# Editing a minibinder against an RNase H-like domain

The target is a reverse transcriptase RNase H-like domain-containing protein.

Target sequence: MSSPVLIAPDFEKQFKLAVDASDNGIGAVLLQADEHGVDHPVCYYSKKFDKHQKNYSTIEKETLALILGLQHFDVYLGTTSFPITVYTDHNPLTFLSKMKNKNQRLMRWSLFLQSYNVDIKHIKGEDNVVPDSLSRI

Starting binder: MPITEKELDELIEEAKKKPRKARQAIAGKWESKIYYHLIQTEADEAESAVAPRMVKQLKEELK

Computed backbone of the complex, before any changes:
Amino acid sequence: MSSPVLIAPDFEKQFKLAVDASDNGIGAVLLQADEHGVDHPVCYYSKKFDKHQKNYSTIEKETLALILGLQHFDVYLGTTSFPITVYTDHNPLTFLSKMKNKNQRLMRWSLFLQSYNVDIKHIKGEDNVVPDSLSRI
Amino acid sequence: MPITEKELDELIEEAKKKPRKARQAIAGKWESKIYYHLIQTEADEAESAVAPRMVKQLKEELK
């Protein structure tokens, strides 16, 4: 069986980012749609949590997955004029808007996220297969 | 900070010589770098307050 085929990035088209977290780490996949509207991977990313991050709440871990995904893929996402569609199981923007004044970590996360034009799309965890698998490595 | 005040002034001076699209790309790149530095270093409230001023300067000067 062949591995999934990565596509070359097209900087004239919107990028999409799917992210997820497990208890132990985050996974992210950068995507672009083909001419038929079907999403294909451009690049994968995973990272294990450190000891402090493992103790974050579920929503904090999901928010960190988005932050780390955006930072890692900044070479693609940092100059785009398109909104970045983000697939995630929780809405980090709503969480941060309510909670950023509660502590400095959440404020720093909020400041970073404001530098990107993201459009959050909720996806059930059972449907977010690739980033979920990456988060468990 | 990932850039000093002096380095920021020099960066801005050089970027102003470039076309608008290139200037905006530089400003966006440094905006995200400055804010991620706060996360990476676990910056306190005082350090975190400096970053918006630097970003504002970048965005206004490189419009």

All structures and binding effects here are computational predictions, not experimental measurements.

## Candidate 1: Y36W

The starting binder is the first template, the best design so far. Y36W enlarges its Tyr36, which lies on helix 2 against the target's Gln71 and Phe112. Predicted affinity decreases sharply. No reliable pose emerges, so this template may be unable to accommodate the larger ring.

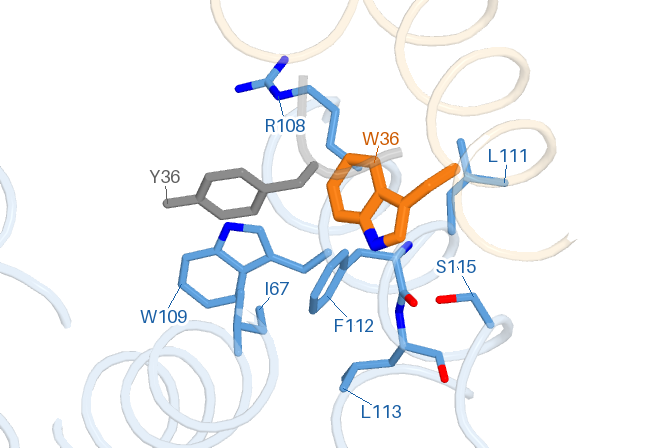
Y36W overlaid on the template's pose, with the old side chain gray, the new one orange, and target residues including Phe112 blue. In every panel, a dashed line is a polar contact in that particular model; only those that persist from model to model count as bonds in the text.

## Candidate 2: E42W

The binder's loop residue Glu42, which grazes the target's Arg108, becomes tryptophan. Predicted affinity decreases steeply, and the binder's placement becomes uncertain. Losing a negative charge near the arginine may be responsible.

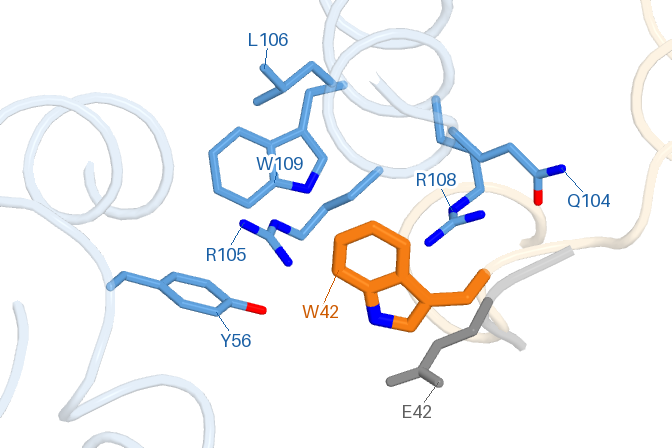
E42W overlaid on the template's pose, near target Arg105, Arg108 and Trp109.

## Candidate 3: S48I

On binder helix 3, isoleucine replaces Ser48, which only brushes the target's Arg108 and Leu111. Predicted affinity increases, and this becomes the template. Ile48 rests against the target's Gln104 and Arg108, while binder Pro52 gains contact with Leu111. The branched hydrocarbon probably fills space that serine leaves open.

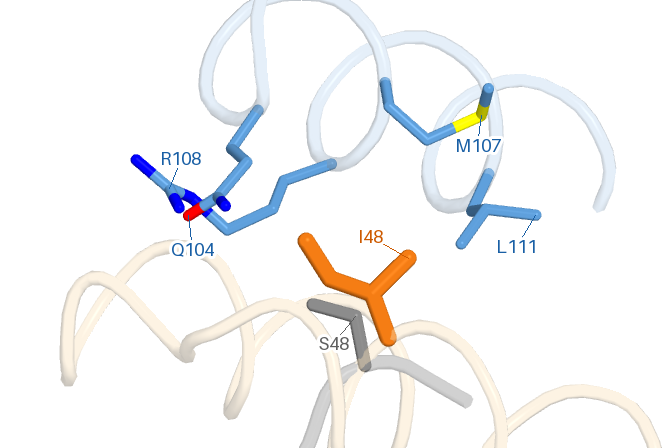
S48I beside target Gln104, Met107, Arg108 and Leu111.

## Candidate 4: E42Y

Tyrosine takes the place of the binder's Glu42, at the fringe of target Arg108. The result is a large decrease in predicted affinity, with no dependable pose. Like tryptophan, this neutral ring seems a poor substitute for an acid.

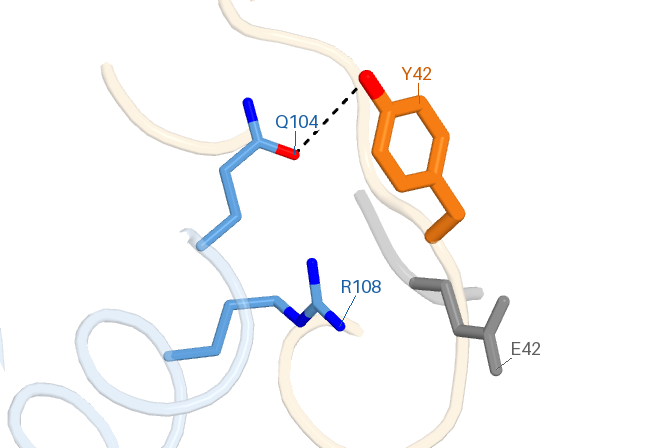
E42Y with target Gln104 and Arg108.

## Candidate 5: E45Y

Glu45, on binder helix 3, lightly touches the target's Gln104 and here becomes tyrosine. Predicted affinity decreases greatly, and no convincing complex forms. That faint original contact does not explain so large a loss.

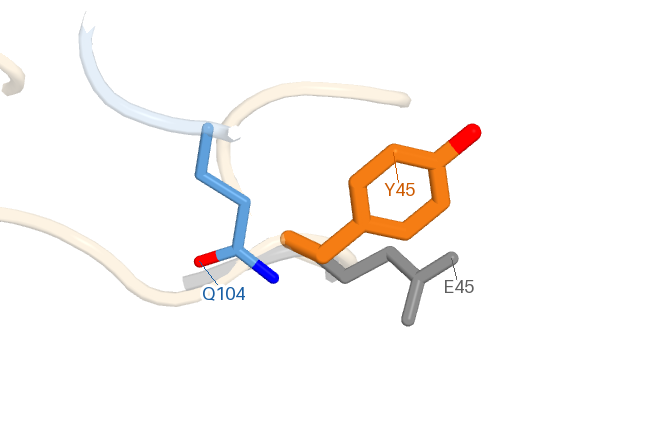
E45Y overlaid on the template's pose, near target Gln104.

## Candidate 6: Y35F

Y35F removes the hydroxyl from Tyr35, which sits on binder helix 2 against the target's Leu111 and Phe112. Predicted affinity decreases sharply. The pose is uncertain, but the loss suggests that the ring's polar tip matters.

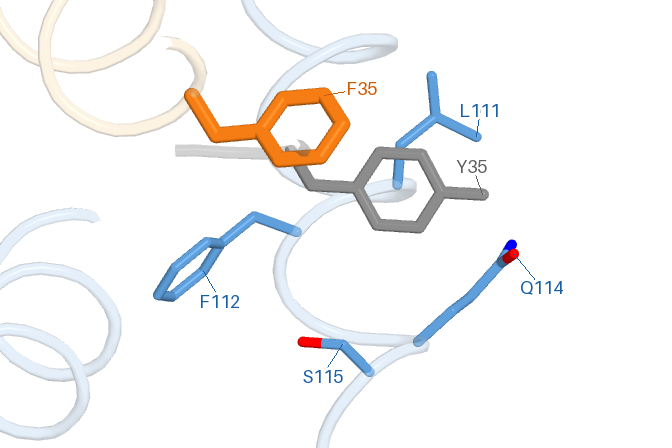
Y35F with target Leu111, Phe112, Gln114 and Ser115.

## Candidate 7: Y36W

Tryptophan again replaces the binder's Tyr36 against target Gln71 and Phe112, now with Ile48 in the binder. Predicted affinity increases greatly, making this the template.

Trp36 keeps the same partners and probably covers them more fully. Only S48I separates this design from candidate 1, so the effect of tryptophan depends on that edit. Perhaps Ile48 steadies the binder enough for the broader ring to settle.

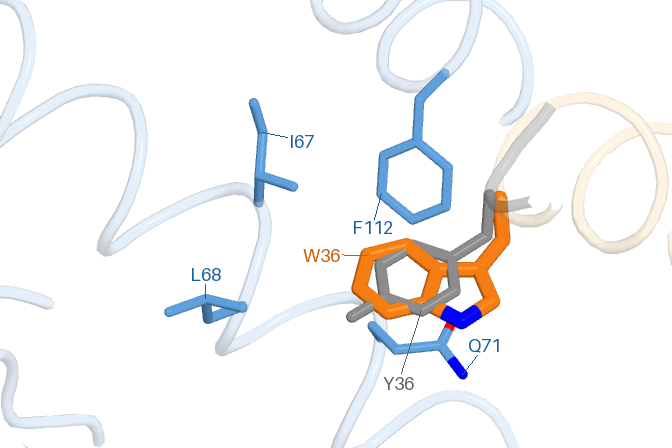
Y36W among target Ile67, Leu68, Gln71 and Phe112.

## Candidate 8: Y35R

The binder's Tyr35, lying against target Leu111 and Phe112, becomes arginine. A steep decrease in predicted affinity follows, without a trustworthy pose. A flexible, charged side chain likely suits this hydrophobic patch poorly.

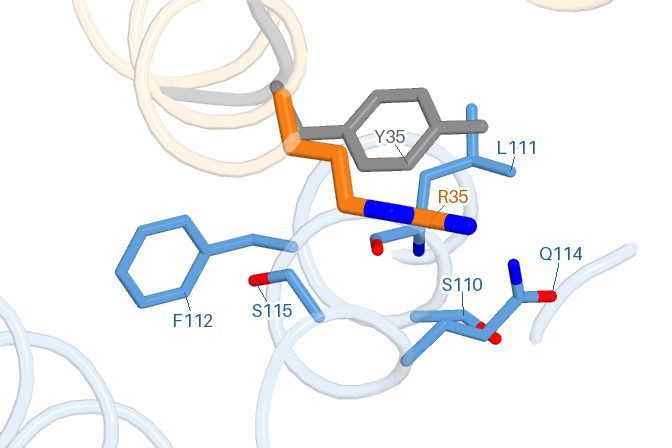
Y35R overlaid on the template's pose, near target Leu111 and Phe112.

## Candidate 9: E42G

E42G removes the binder loop side chain that skims the target's Arg108. Predicted affinity decreases heavily, leaving the binding pose unresolved. Bulk alone cannot explain the losses at this position. The missing charge is a plausible common cause, though glycine may also loosen the loop.

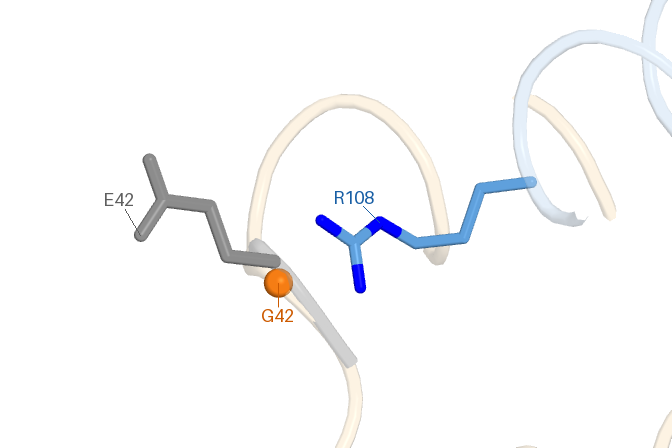
E42G overlaid on the template's pose, near target Arg108.

## Candidate 10: W36F

The binder's Trp36, in contact with target Gln71 and Phe112, becomes phenylalanine. Predicted affinity decreases sharply. Both contacts persist, and binder Ser32 and Tyr35 even gain hydrogen bonds to target Tyr116 and Gln114, respectively. These apparently cannot make up for the smaller ring surface.

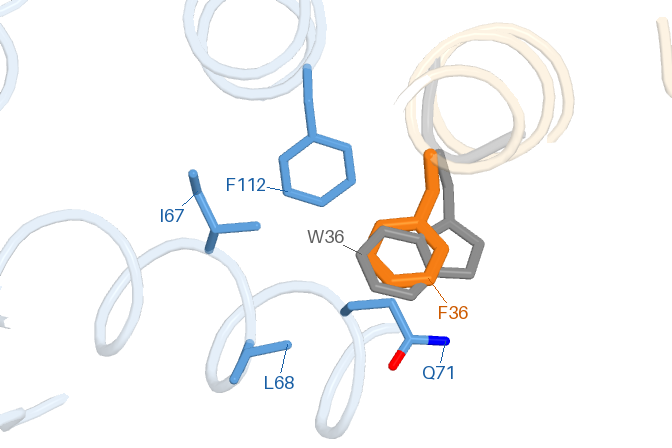
W36F among target Ile67, Leu68, Gln71 and Phe112.

## Candidate 11: Y35F

With Trp36 now beside it, the binder's Tyr35 again loses its hydroxyl over target Leu111 and Phe112. Predicted affinity decreases by a wide margin. This time the pose holds and phenylalanine touches both residues. The hydroxyl appears to matter, though these contacts do not show why.

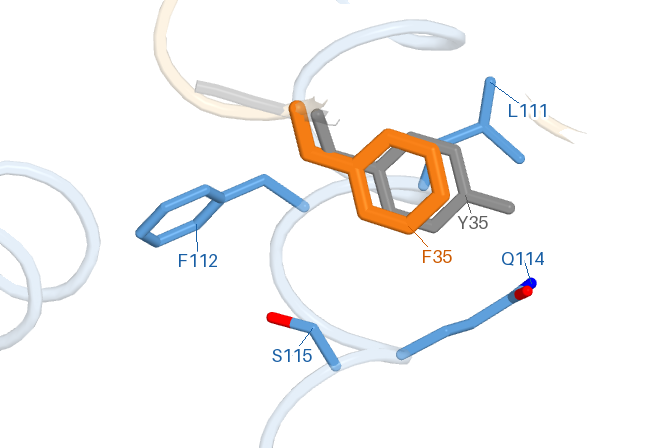
Y35F beside target Leu111, Phe112, Gln114 and Ser115.

## Candidate 12: S32R

Ser32, on binder helix 2 against the target's Tyr116, becomes arginine. Predicted affinity increases, and the edit joins the template. Arg32 retains the Tyr116 contact and reaches further across the target, forming a salt bridge with Asp74 and a hydrogen bond to the Gly78 backbone. Its length and positive charge probably both contribute.

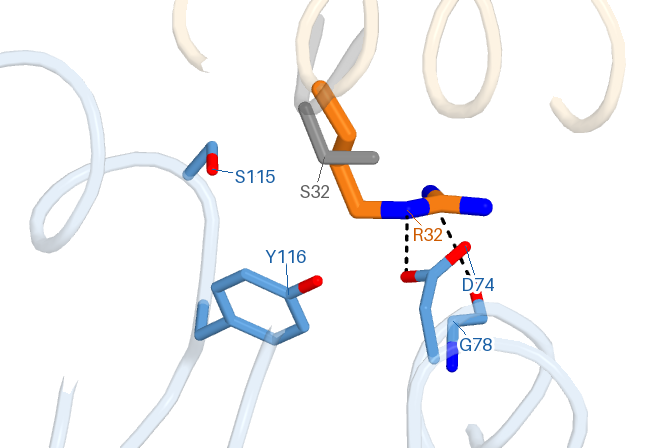
S32R with target Asp74, Gly78, Ser115 and Tyr116.

## Candidate 13: I39L

I39L moves a side-chain branch on binder helix 2, where Ile39 nestles against the target's Arg108, Trp109 and Phe112. Predicted affinity decreases. Leucine keeps those partners and adds target Ile67, suggesting that isoleucine's shape matters more than an extra contact.

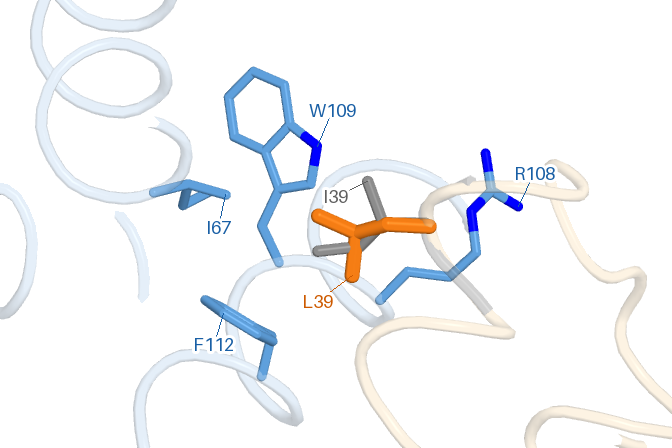
I39L among target Ile67, Arg108, Trp109 and Phe112.

## Candidate 14: G28K

Gly28, on binder helix 2, has no consistent target contact and here becomes lysine. Predicted affinity is essentially unchanged, so the template stays. Lys28 grazes target Ser115. Binder Arg32 gains a hydrogen bond to that serine's backbone but loses its close packing with target Asp74, changes that may cancel.

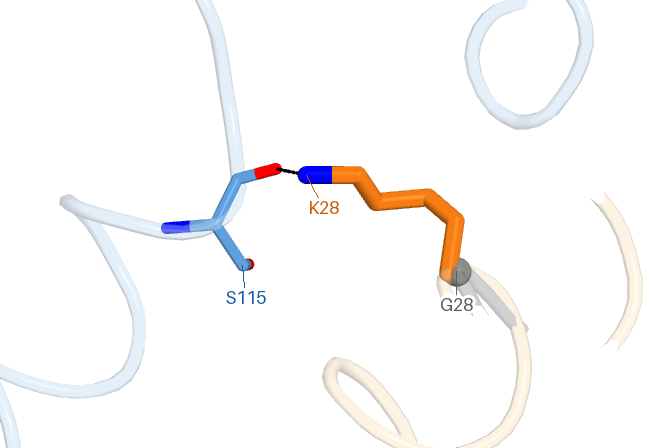
G28K near target Ser115.

## Candidate 15: E42D

Aspartate shortens the binder's Glu42, which makes only glancing contact with target Arg108. Predicted affinity holds about steady, and the edit is not kept. Asp42 forms a salt bridge with the arginine. Although tested on a later template than the neutral replacements, it supports the idea that negative charge matters here.

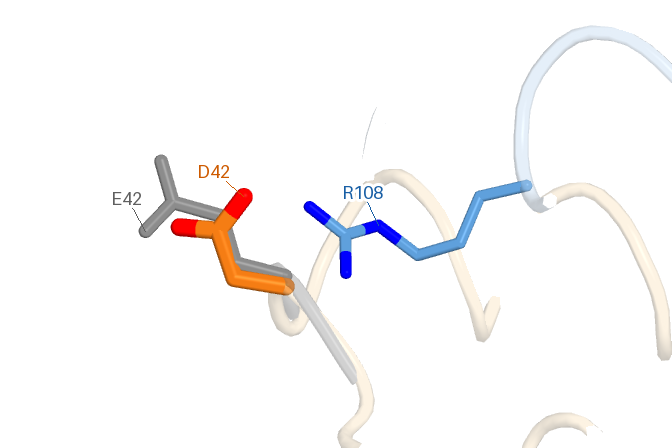
E42D beside target Arg108.

## Candidate 16: D44Y

In the binder's loop, tyrosine replaces Asp44, which just reaches the target's Gln104. Predicted affinity decreases. Tyr44 touches Gln104 just as lightly, while the backbone of binder Glu45 gains a hydrogen bond to it. The contacts leave the loss unexplained.

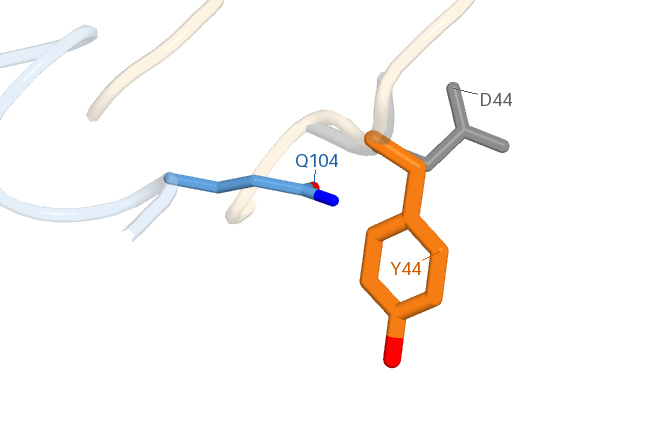
D44Y near target Gln104.

## Candidate 17: A43Q

The binder's loop residue Ala43, whose backbone hydrogen-bonds to target Arg108, becomes glutamine. The edit decreases predicted affinity. Gln43 loses that bond and scarcely meets the arginine, which instead bonds to the backbones of binder Leu38, Thr41 and Glu42. The longer side chain may force a less favorable loop arrangement.

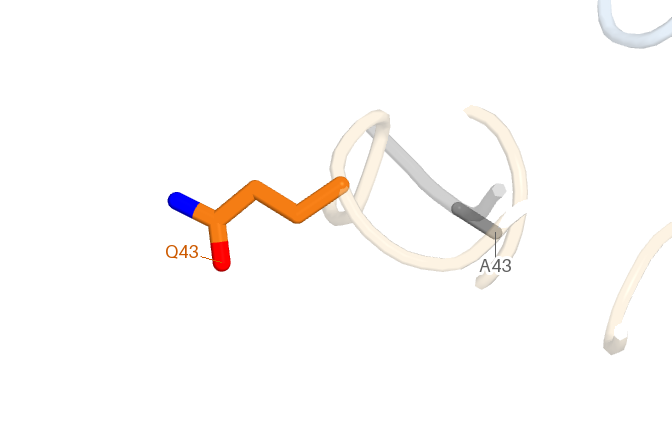
A43Q, with the template overlaid on the candidate's pose.

## Candidate 18: R32Y

Tyrosine replaces the binder's Arg32, which engages target Asp74, Gly78 and Tyr116. Predicted affinity decreases greatly. Tyr32 leans on target Asp74 and Phe112, and binder Leu38 gains a backbone hydrogen bond to target Arg108. Losing the salt bridge and the bond to Gly78 probably outweighs these contacts.

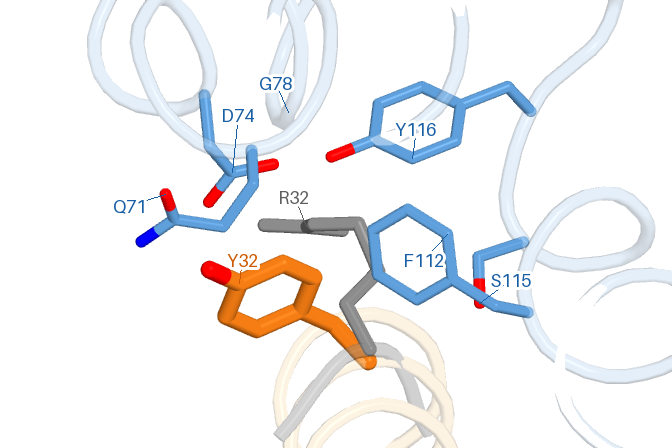
R32Y with target Asp74, Gly78, Phe112 and Tyr116.

## Candidate 19: A43W

The binder's Ala43, with its backbone bond to target Arg108, now becomes tryptophan. There is a large decrease in predicted affinity. Trp43 finds no lasting target contact, and Arg108 again turns to the backbones of binder Leu38, Thr41 and Glu42. Together with glutamine, this suggests a penalty that grows with size.

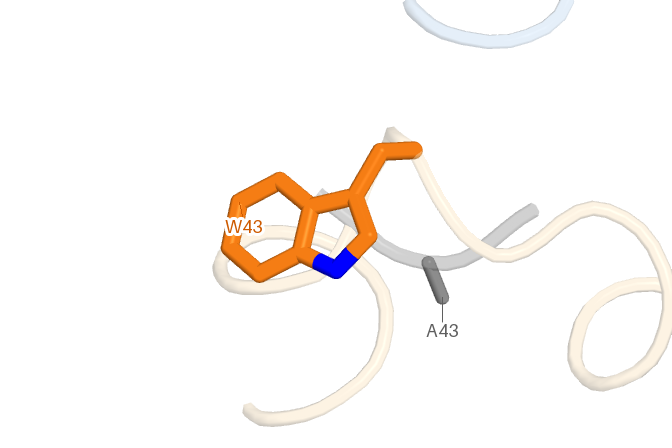
A43W, with the template overlaid on the candidate's pose.

## The final design: S32R+Y36W+S48I

Candidate 12 is the best overall, with a confidently modelled interface and a large increase in predicted affinity over the start.

Final sequence: MPITEKELDELIEEAKKKPRKARQAIAGKWERKIYWHLIQTEADEAEIAVAPRMVKQLKEELK

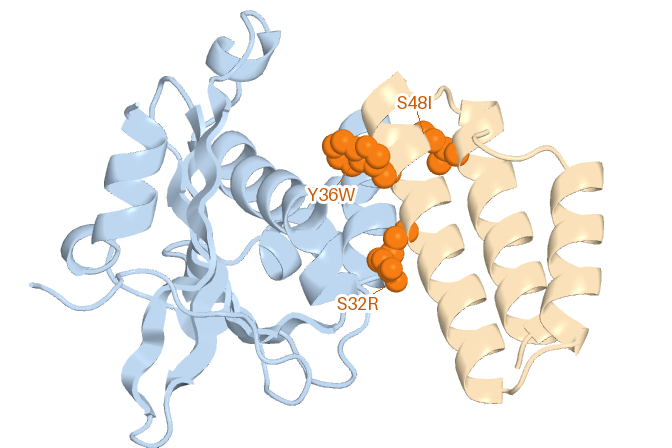
The final complex, with the target pale blue, the binder pale orange and the side chains of S32R+Y36W+S48I as orange spheres.

## What this target wants from a binder

The predictions favor a hydrophobic core on binder helix 2, gathered around the target's Phe112: tyrosine with its hydroxyl at 35, tryptophan at 36 and isoleucine at 39. Tryptophan helps only in the designs that also carry Ile48, which meets target Gln104 and Arg108 from helix 3. Binder Glu31, Leu38 and Pro52 add contacts with target Ser115, Arg108 and Leu111, respectively, though none is varied here.

Around that core, the predictions favor arginine at binder position 32 to reach target Asp74 and Gly78. In the loop facing target Arg108, they prefer an acid at 42 and a small alanine at 43, whose backbone accepts a hydrogen bond.

The binder edits they disfavor are aromatic rings at 32 or 42 through 45, glycine at 42, added bulk at 43 and arginine at 35. Even conservative swaps in the core, such as phenylalanine at 35 or 36 and leucine at 39, decrease predicted affinity.